# A minibinder against the helical face of a DUF222 protein

The binder covers a largely helical surface on a DUF222 domain-containing protein from Solirubrobacterales. Phenylalanines, a methionine and several alanines form a nonpolar patch there, interspersed with polar groups and bordered by mostly positive charges. Every structure and binding outcome below is a prediction, with no experimental measurement behind it.

Target sequence: MDGLQMTTPGPQHLRALERANRVRLARAELKRRIADGEVSAAEVLLSSPWEASSMAIGDVLMSQRRWGSTRCRKFLAMFRLAETKSVGSLTERQRHALAAQLDAHASIERGACRIDVAPELVSA

Starting binder, 64 residues: PSEEEREAREMLRLMLKYAESEGLSKEQQIEALEKFKERVAKEEPDLARLIQAFIDELKEELAQ

This is the structural model for those sequences.
Amino acid sequence: MDGLQMTTPGPQHLRALERANRVRLARAELKRRIADGEVSAAEVLLSSPWEASSMAIGDVLMSQRRWGSTRCRKFLAMFRLAETKSVGSLTERQRHALAAQLDAHASIERGACRIDVAPELVSA
Amino acid sequence: PSEEEREAREMLRLMLKYAESEGLSKEQQIEALEKFKERVAKEEPDLARLIQAFIDELKEELAQ
Repeated sequence: MDGLQMTTPGPQHLRALERANRVRLARAELKRRIADGEVSAAEVLLSSPWEASSMAIGDVLMSQRRWGSTRCRKFLAMFRLAETKSVGSLTERQRHALAAQLDAHASIERGACRIDVAPELVSA
Repeated sequence: PSEEEREAREMLRLMLKYAESEGLSKEQQIEALEKFKERVAKEEPDLARLIQAFIDELKEELAQ
């Protein structure tokens, strides 16, 4: 019975399209923030923000620099999780375990970044 | 040991196996486990206890 009040294209259709676009843009922005280090993947898994809740966990993990499908698969195999499992479906224990392991991986990356190739240090 | 405890031990073993395969030193593993313990201590004290046991074992290995 919606046609009775819809002399213009229904506001519900426009709002649905706008919401879908807003979700896509929010997810793209979230992925960019993870890649830039503005928010960690661990924080995203712990908080499950609205734009991430229906994202596949593999998409969140692979938003991190140097994380391709091989590293993502290796990481998830120890938790027996599929790449397609949504962030919102994780249990609290899974969230804490994944976050702890991501923090440990970040510790390796910080150590690697300390390998300084500055010519001044090498030439001294 | 309960089934919950057995599952938690297996999870911790797998986490450490992954960490070794990625090249974490024992010191780095201990630091990560300390943080994990802090995050779960309020809601999962039994898990925090198990994590502490793993930390203690790693510290003993370092002392050797």

On binder helix 1, Tyr18 lies against target Lys74, Phe75, Met78, Gln101 and His105, while Met11, Leu14 and Met15 cover neighbouring nonpolar groups. On helix 2, Phe36 and Val40 meet the surface around target His96. Binder Glu22, Arg39 and Glu44 form salt bridges with target Lys74, Asp103 and Arg93, respectively.

Each candidate is made from, and compared with, the best sequence so far, called the working design. All substitutions are in the binder.

## Helix 1 and the charged rim

Leucines in place of Ala8 and Tyr18, with proline in place of Leu47, may render the binder far less potent, by prediction. Ala8 and Leu47 originally only graze target Arg93, whereas Tyr18 makes broad contact. The candidate has no reliable bound structure, and the loss cannot be assigned to one substitution.

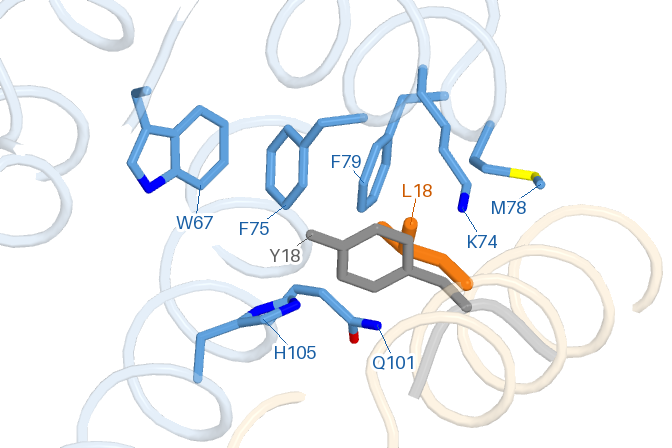
Leucine (orange) in place of Tyr18 (gray), with target residues including Phe75, Met78 and His105 in blue. Here and below, any dashes link polar atoms that lie close in one sampled model; the discussion ignores those that don't recur across predictions.

Applied alone, proline in place of Leu47 is predicted to be highly detrimental to binding. The leucine's marginal contact with target Arg93 hardly explains this, and the candidate cannot be placed with confidence. Proline lacks an amide hydrogen and restricts the backbone, so it may distort helix 3.

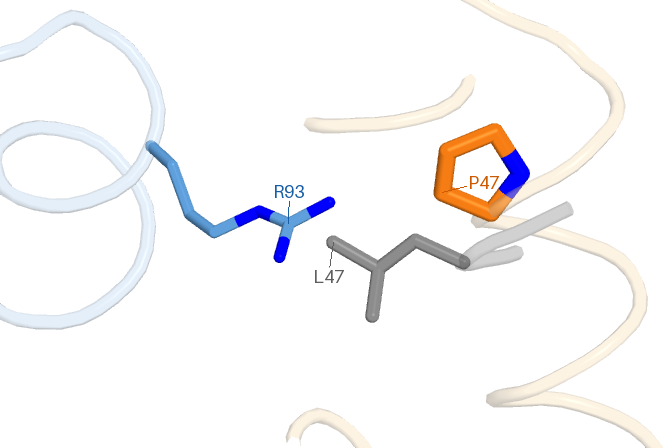
Proline in place of Leu47 near target Arg93, overlaid on the earlier design's pose.

The variant with arginine in place of Glu22 and aspartate in place of Glu43 is a weaker predicted binder than the working design. Glu22 pairs with target Lys74 and hydrogen-bonds to His105. Arg22 loses both bonds, resting against His105 near the like charge of target Arg71. On helix 2, Asp43 withdraws from an unfavorable approach to target Glu92, but any relief appears insufficient.

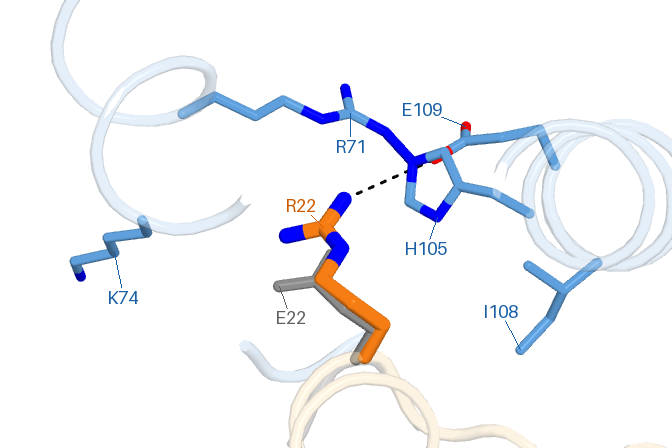
Arginine in place of Glu22, beside target Arg71, Lys74 and His105.

Arginine in place of Ala8 leaves the binder with weaker computed binding. A small helix 1 residue at the edge of target Arg93 becomes long and positive. Repulsion is plausible, although no dependable structure shows it.

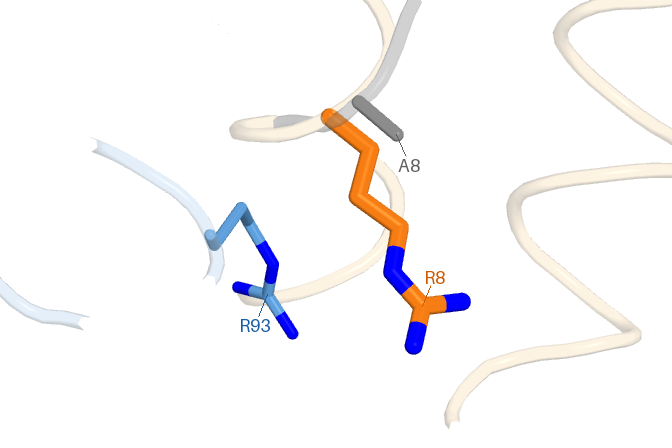
Arginine in place of Ala8, near target Arg93.

Leucine in place of Ala19 may make the binder much less potent, according to the prediction. This helix 1 alanine just brushes target Gln101, and the candidate's placement is uncertain. A lightly contacting position may still lack room for a larger side chain.

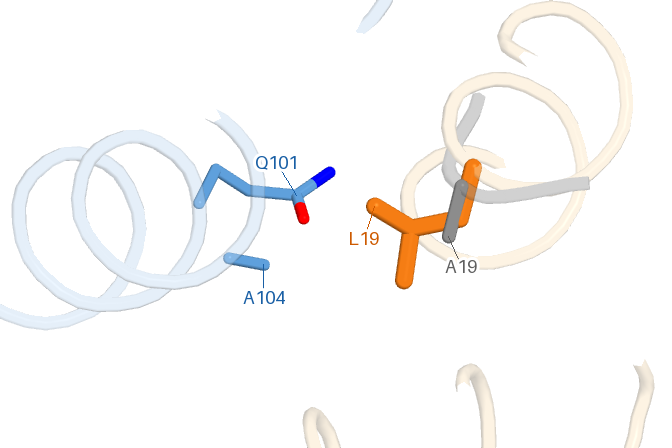
Leucine in place of Ala19, near target Gln101 and Ala104.

Valine in place of Leu14, alanine in place of Tyr18 and asparagine in place of Glu22 are together predicted to harm binding. They shorten a side chain covering target Met78, remove the aromatic ring and neutralize the partner of target Lys74. Any of these could matter, and the new contacts remain unresolved.

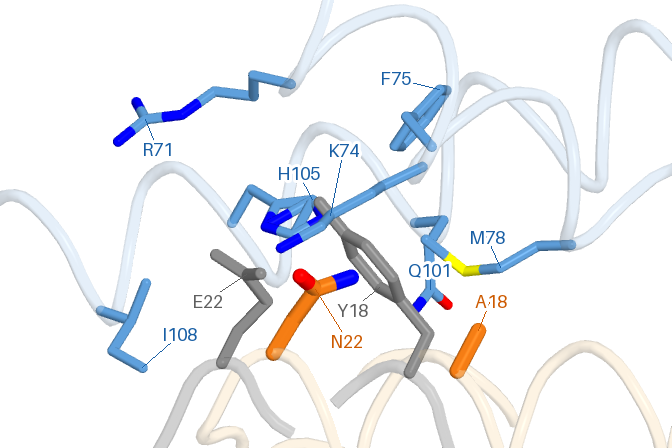
Alanine and asparagine in place of Tyr18 and Glu22, near target Lys74, Met78 and His105.

The candidate with leucine in place of Tyr18 and valine in place of Glu22 is expected to bind more weakly than the working design. No trustworthy complex emerges. The original residues both meet target Lys74 and His105, which suggests that nonpolar character alone is a poor match for this partly polar site.

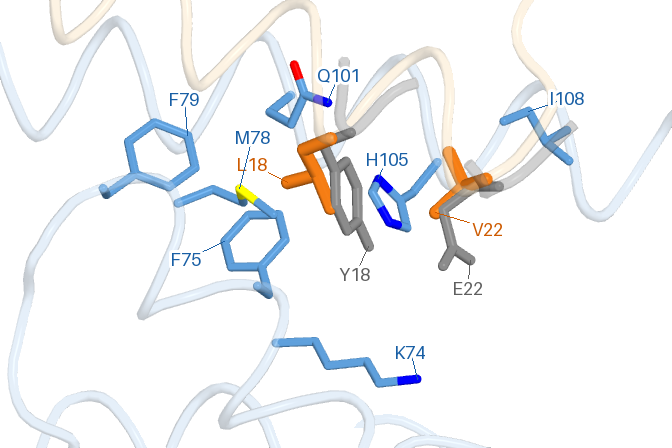
Leucine and valine in place of Tyr18 and Glu22, near target Lys74, Phe75 and His105.

Glutamine in place of Glu44 leaves a far weaker predicted binder. This loop residue keeps roughly its size but loses the charge that pairs it with target Arg93. Although the candidate's bound arrangement is uncertain, so conservative a change points to the salt bridge as important. The starting sequence remains the working design.

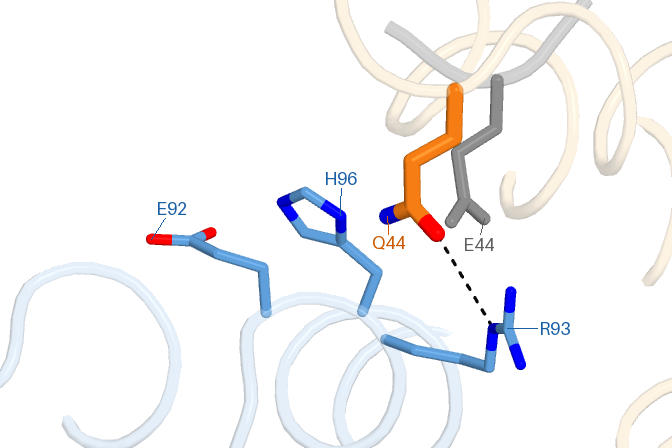
Glutamine in place of Glu44, beside target Glu92, Arg93 and His96.

## Helix 2 and the amino terminus

Tyrosine in place of Arg39 may render the binder more potent, as modelled. The arginine's salt bridge to target Asp103 becomes a hydrogen bond, while the ring settles against target Leu46, His96, Ala99 and Ala100. Tyrosine probably suits this site because it covers nonpolar surface while retaining a polar partner. Elsewhere, binder Glu4 gains a salt bridge to target Arg93, and binder Lys35 meets target Ala100. Tyr39 is carried forward.

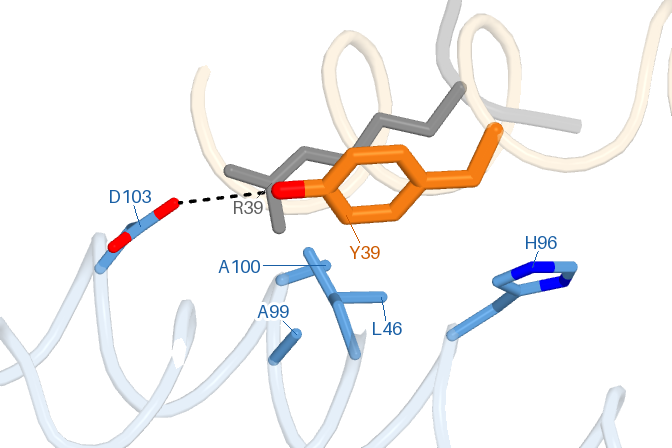
Tyrosine in place of Arg39, among target Leu46, His96, Ala99, Ala100 and Asp103.

Applied to this binder, aspartate in place of Glu4 is predicted to benefit binding. Both acids, early in helix 1, form a salt bridge with target Arg93, so the contacts do not explain the gain. The shorter side chain may sacrifice less freedom on pairing. Asp4 joins the working design.

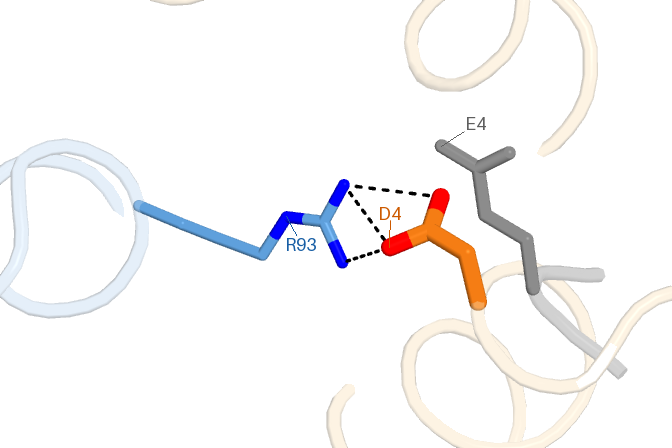
Aspartate in place of Glu4, beside target Arg93.

## The middle of helix 1

The variant with methionines in place of Leu14 and Tyr18 is computed to bind far more weakly. Leu14 rests on target Met78 and Arg80, which Met14 scarcely reaches. Met18 retains only target Met78 from the tyrosine's broad footprint and loses the hydrogen bond to target His105. Thinner packing at both positions is a likely cause.

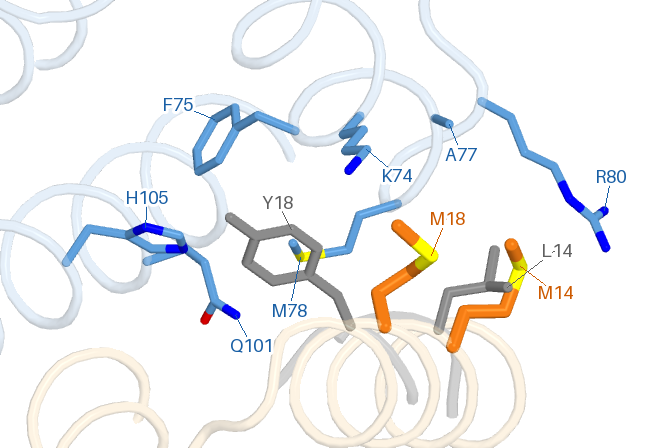
Methionines in place of Leu14 and Tyr18, near target Met78, Arg80 and His105.

Leucine in place of Met11 and methionine in place of Leu14 leave a stronger predicted binder. Met11 at this stage lies against target Arg93, and Leu11 adds target Phe79 and Ala97. Position 14 shifts from target Met78 to Phe79 while keeping Arg80. Binder Tyr18 also reaches Phe79, so better coverage of that target ring may explain the gain.

There are costs: binder Met15 loses its backbone hydrogen bond with target Gln101, and binder Tyr18 and Glu22 lose packing against target Lys74 and His105, respectively. Both substitutions are kept, though neither can be credited alone.

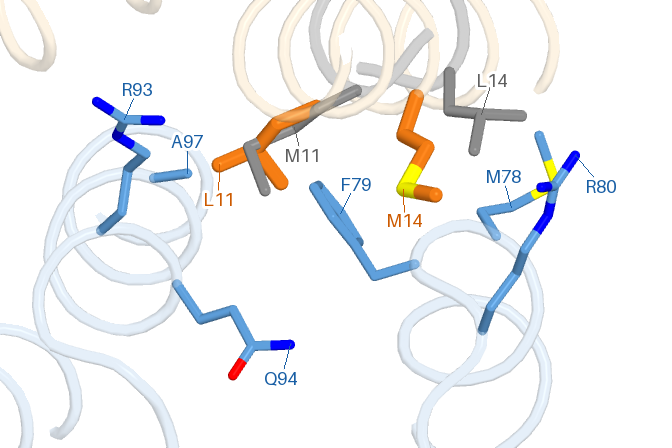
Leucine in place of Met11 and methionine in place of Leu14, near target Phe79, Arg80, Arg93 and Ala97.

## Position 18 and its surroundings

Glutamate in place of Tyr18 and alanine in place of Arg49 may render the binder far less potent, by computation. Glu18 keeps contact with target Phe75, Met78 and Phe79 and hydrogen-bonds to Gln101, but loses the tyrosine's hold on His105. Binder Lys35 also parts from target Asp103. Position 49, on helix 3, has no lasting target contact in either form.

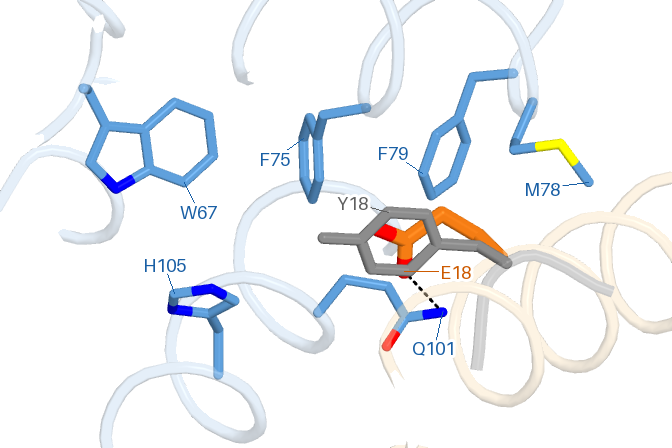
Glutamate in place of Tyr18, among target Phe75, Met78, Phe79, Gln101 and His105.

On its own, glutamate in place of Tyr18 is predicted to be strongly detrimental. The new contacts cannot be established, but this substitution is sufficient for a large loss in this background. Exchanging a ring for a charge beside target Phe75, Met78 and Phe79 may cost more in packing and desolvation than polar bonds repay.

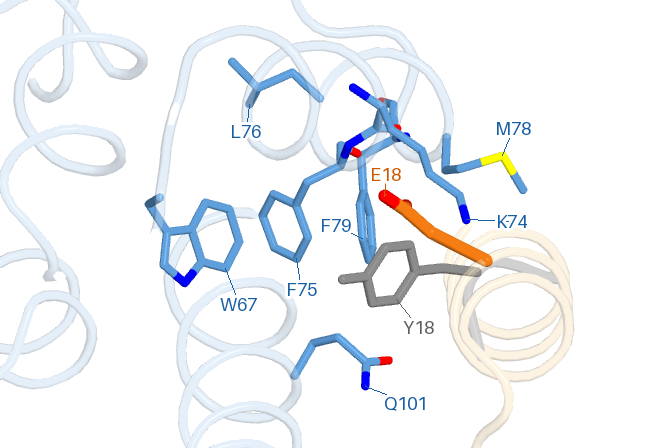
Glutamate in place of Tyr18, overlaid on the earlier design's pose near target Phe75, Met78 and Gln101.

The candidate with glutamate in place of Tyr18 and alanine in place of Glu31 is a much weaker predicted binder than the working design. Glu31, on helix 2, only skims target Ser107, and trimming it evidently does not compensate for the missing tyrosine. The bound geometry is again uncertain.

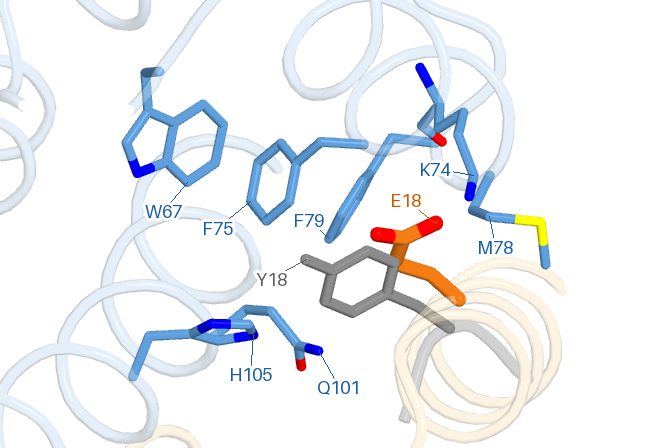
Glutamate in place of Tyr18, near target Lys74, Phe75, Gln101 and His105.

Glutamate in place of Tyr18, serine in place of Glu22 and phenylalanine in place of Leu24 leave predicted binding far weaker. In the loop after helix 1, Phe24 extends the leucine's contact with target Ile108 to Ala104 and His105. However, Glu18 retains only target Met78, and Ser22 gives up the salt bridge to target Lys74. Binder Leu11, Met14 and Ser21 also lose contacts, suggesting that the whole helix sits less closely.

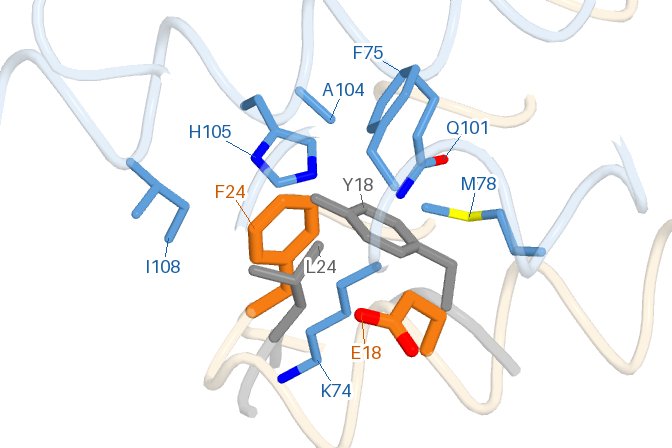
Glutamate and phenylalanine in place of Tyr18 and Leu24, near target Met78, Ala104, His105 and Ile108.

Alanine in place of Lys17, glutamate in place of Tyr18 and phenylalanine in place of Leu24 may render the binder more potent, as modelled. Position 17 only grazes target Met78 before and after. Glu18 lies against target Phe75, Met78 and Phe79, as the tyrosine does, and hydrogen-bonds to Gln101 as well as His105. Phe24 again adds target Ala104 and His105 to Ile108. Binder Met15 regains its backbone bond with target Gln101 and binder Glu22 its packing against His105, while binder Lys35 leaves target Asp103.

Glutamate may be acceptable here because its carboxylate finds polar partners while Glu22 and Phe24 support the end of the helix. Removing a lysine near a positive surface might also help, but the individual contributions are not separated. All three substitutions are kept.

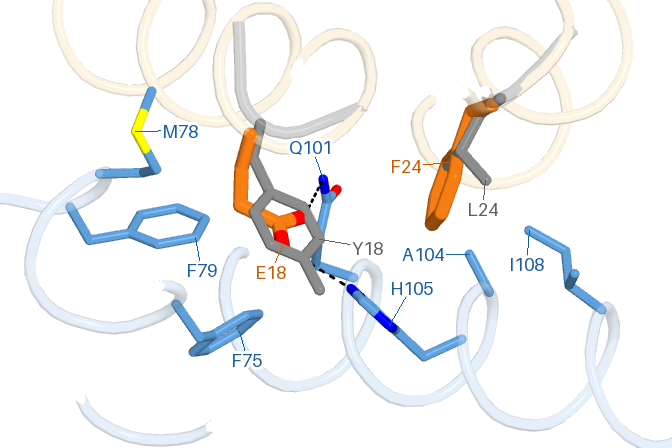
Glutamate and phenylalanine in place of Tyr18 and Leu24, among target Phe79, Gln101, Ala104, His105 and Ile108.

## The interface as a whole

This last candidate is the best overall, with a confidently modelled interface and far better predicted binding than the start. It carries Asp4, Leu11, Met14, Ala17, Glu18, Phe24 and Tyr39.

Final sequence: PSEDEREARELLRMMLAEAESEGFSKEQQIEALEKFKEYVAKEEPDLARLIQAFIDELKEELAQ

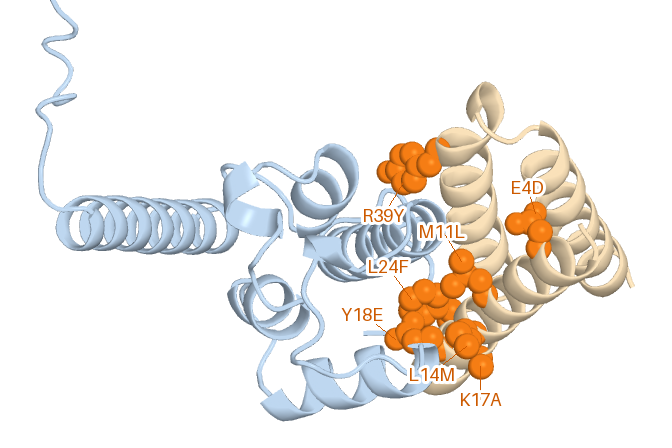
The final complex, with the target pale blue, the binder pale orange and side chains that differ from the start as orange spheres.

The predictions favor a nonpolar center edged with acids. Binder Leu11, Met14 and Met15 gather around target Phe79, while binder Phe36 and Val40 cover target His96. Tyrosine at binder position 39 combines packing with a hydrogen bond to target Asp103. At the rim, binder Asp4 and Glu44 pair with target Arg93, binder Glu10 with target Arg80, and binder Glu22 with target Lys74.

Binder position 18 appears to need both packing and polar bonding. Tyrosine supplies these, whereas glutamate is favored only in the combination with Ala17, Phe24 and a retained Glu22. The predictions discourage arginine at binder position 8, leucine at 19, proline at 47 and loss of the charge at 44, and every candidate that replaces Glu22 fares worse.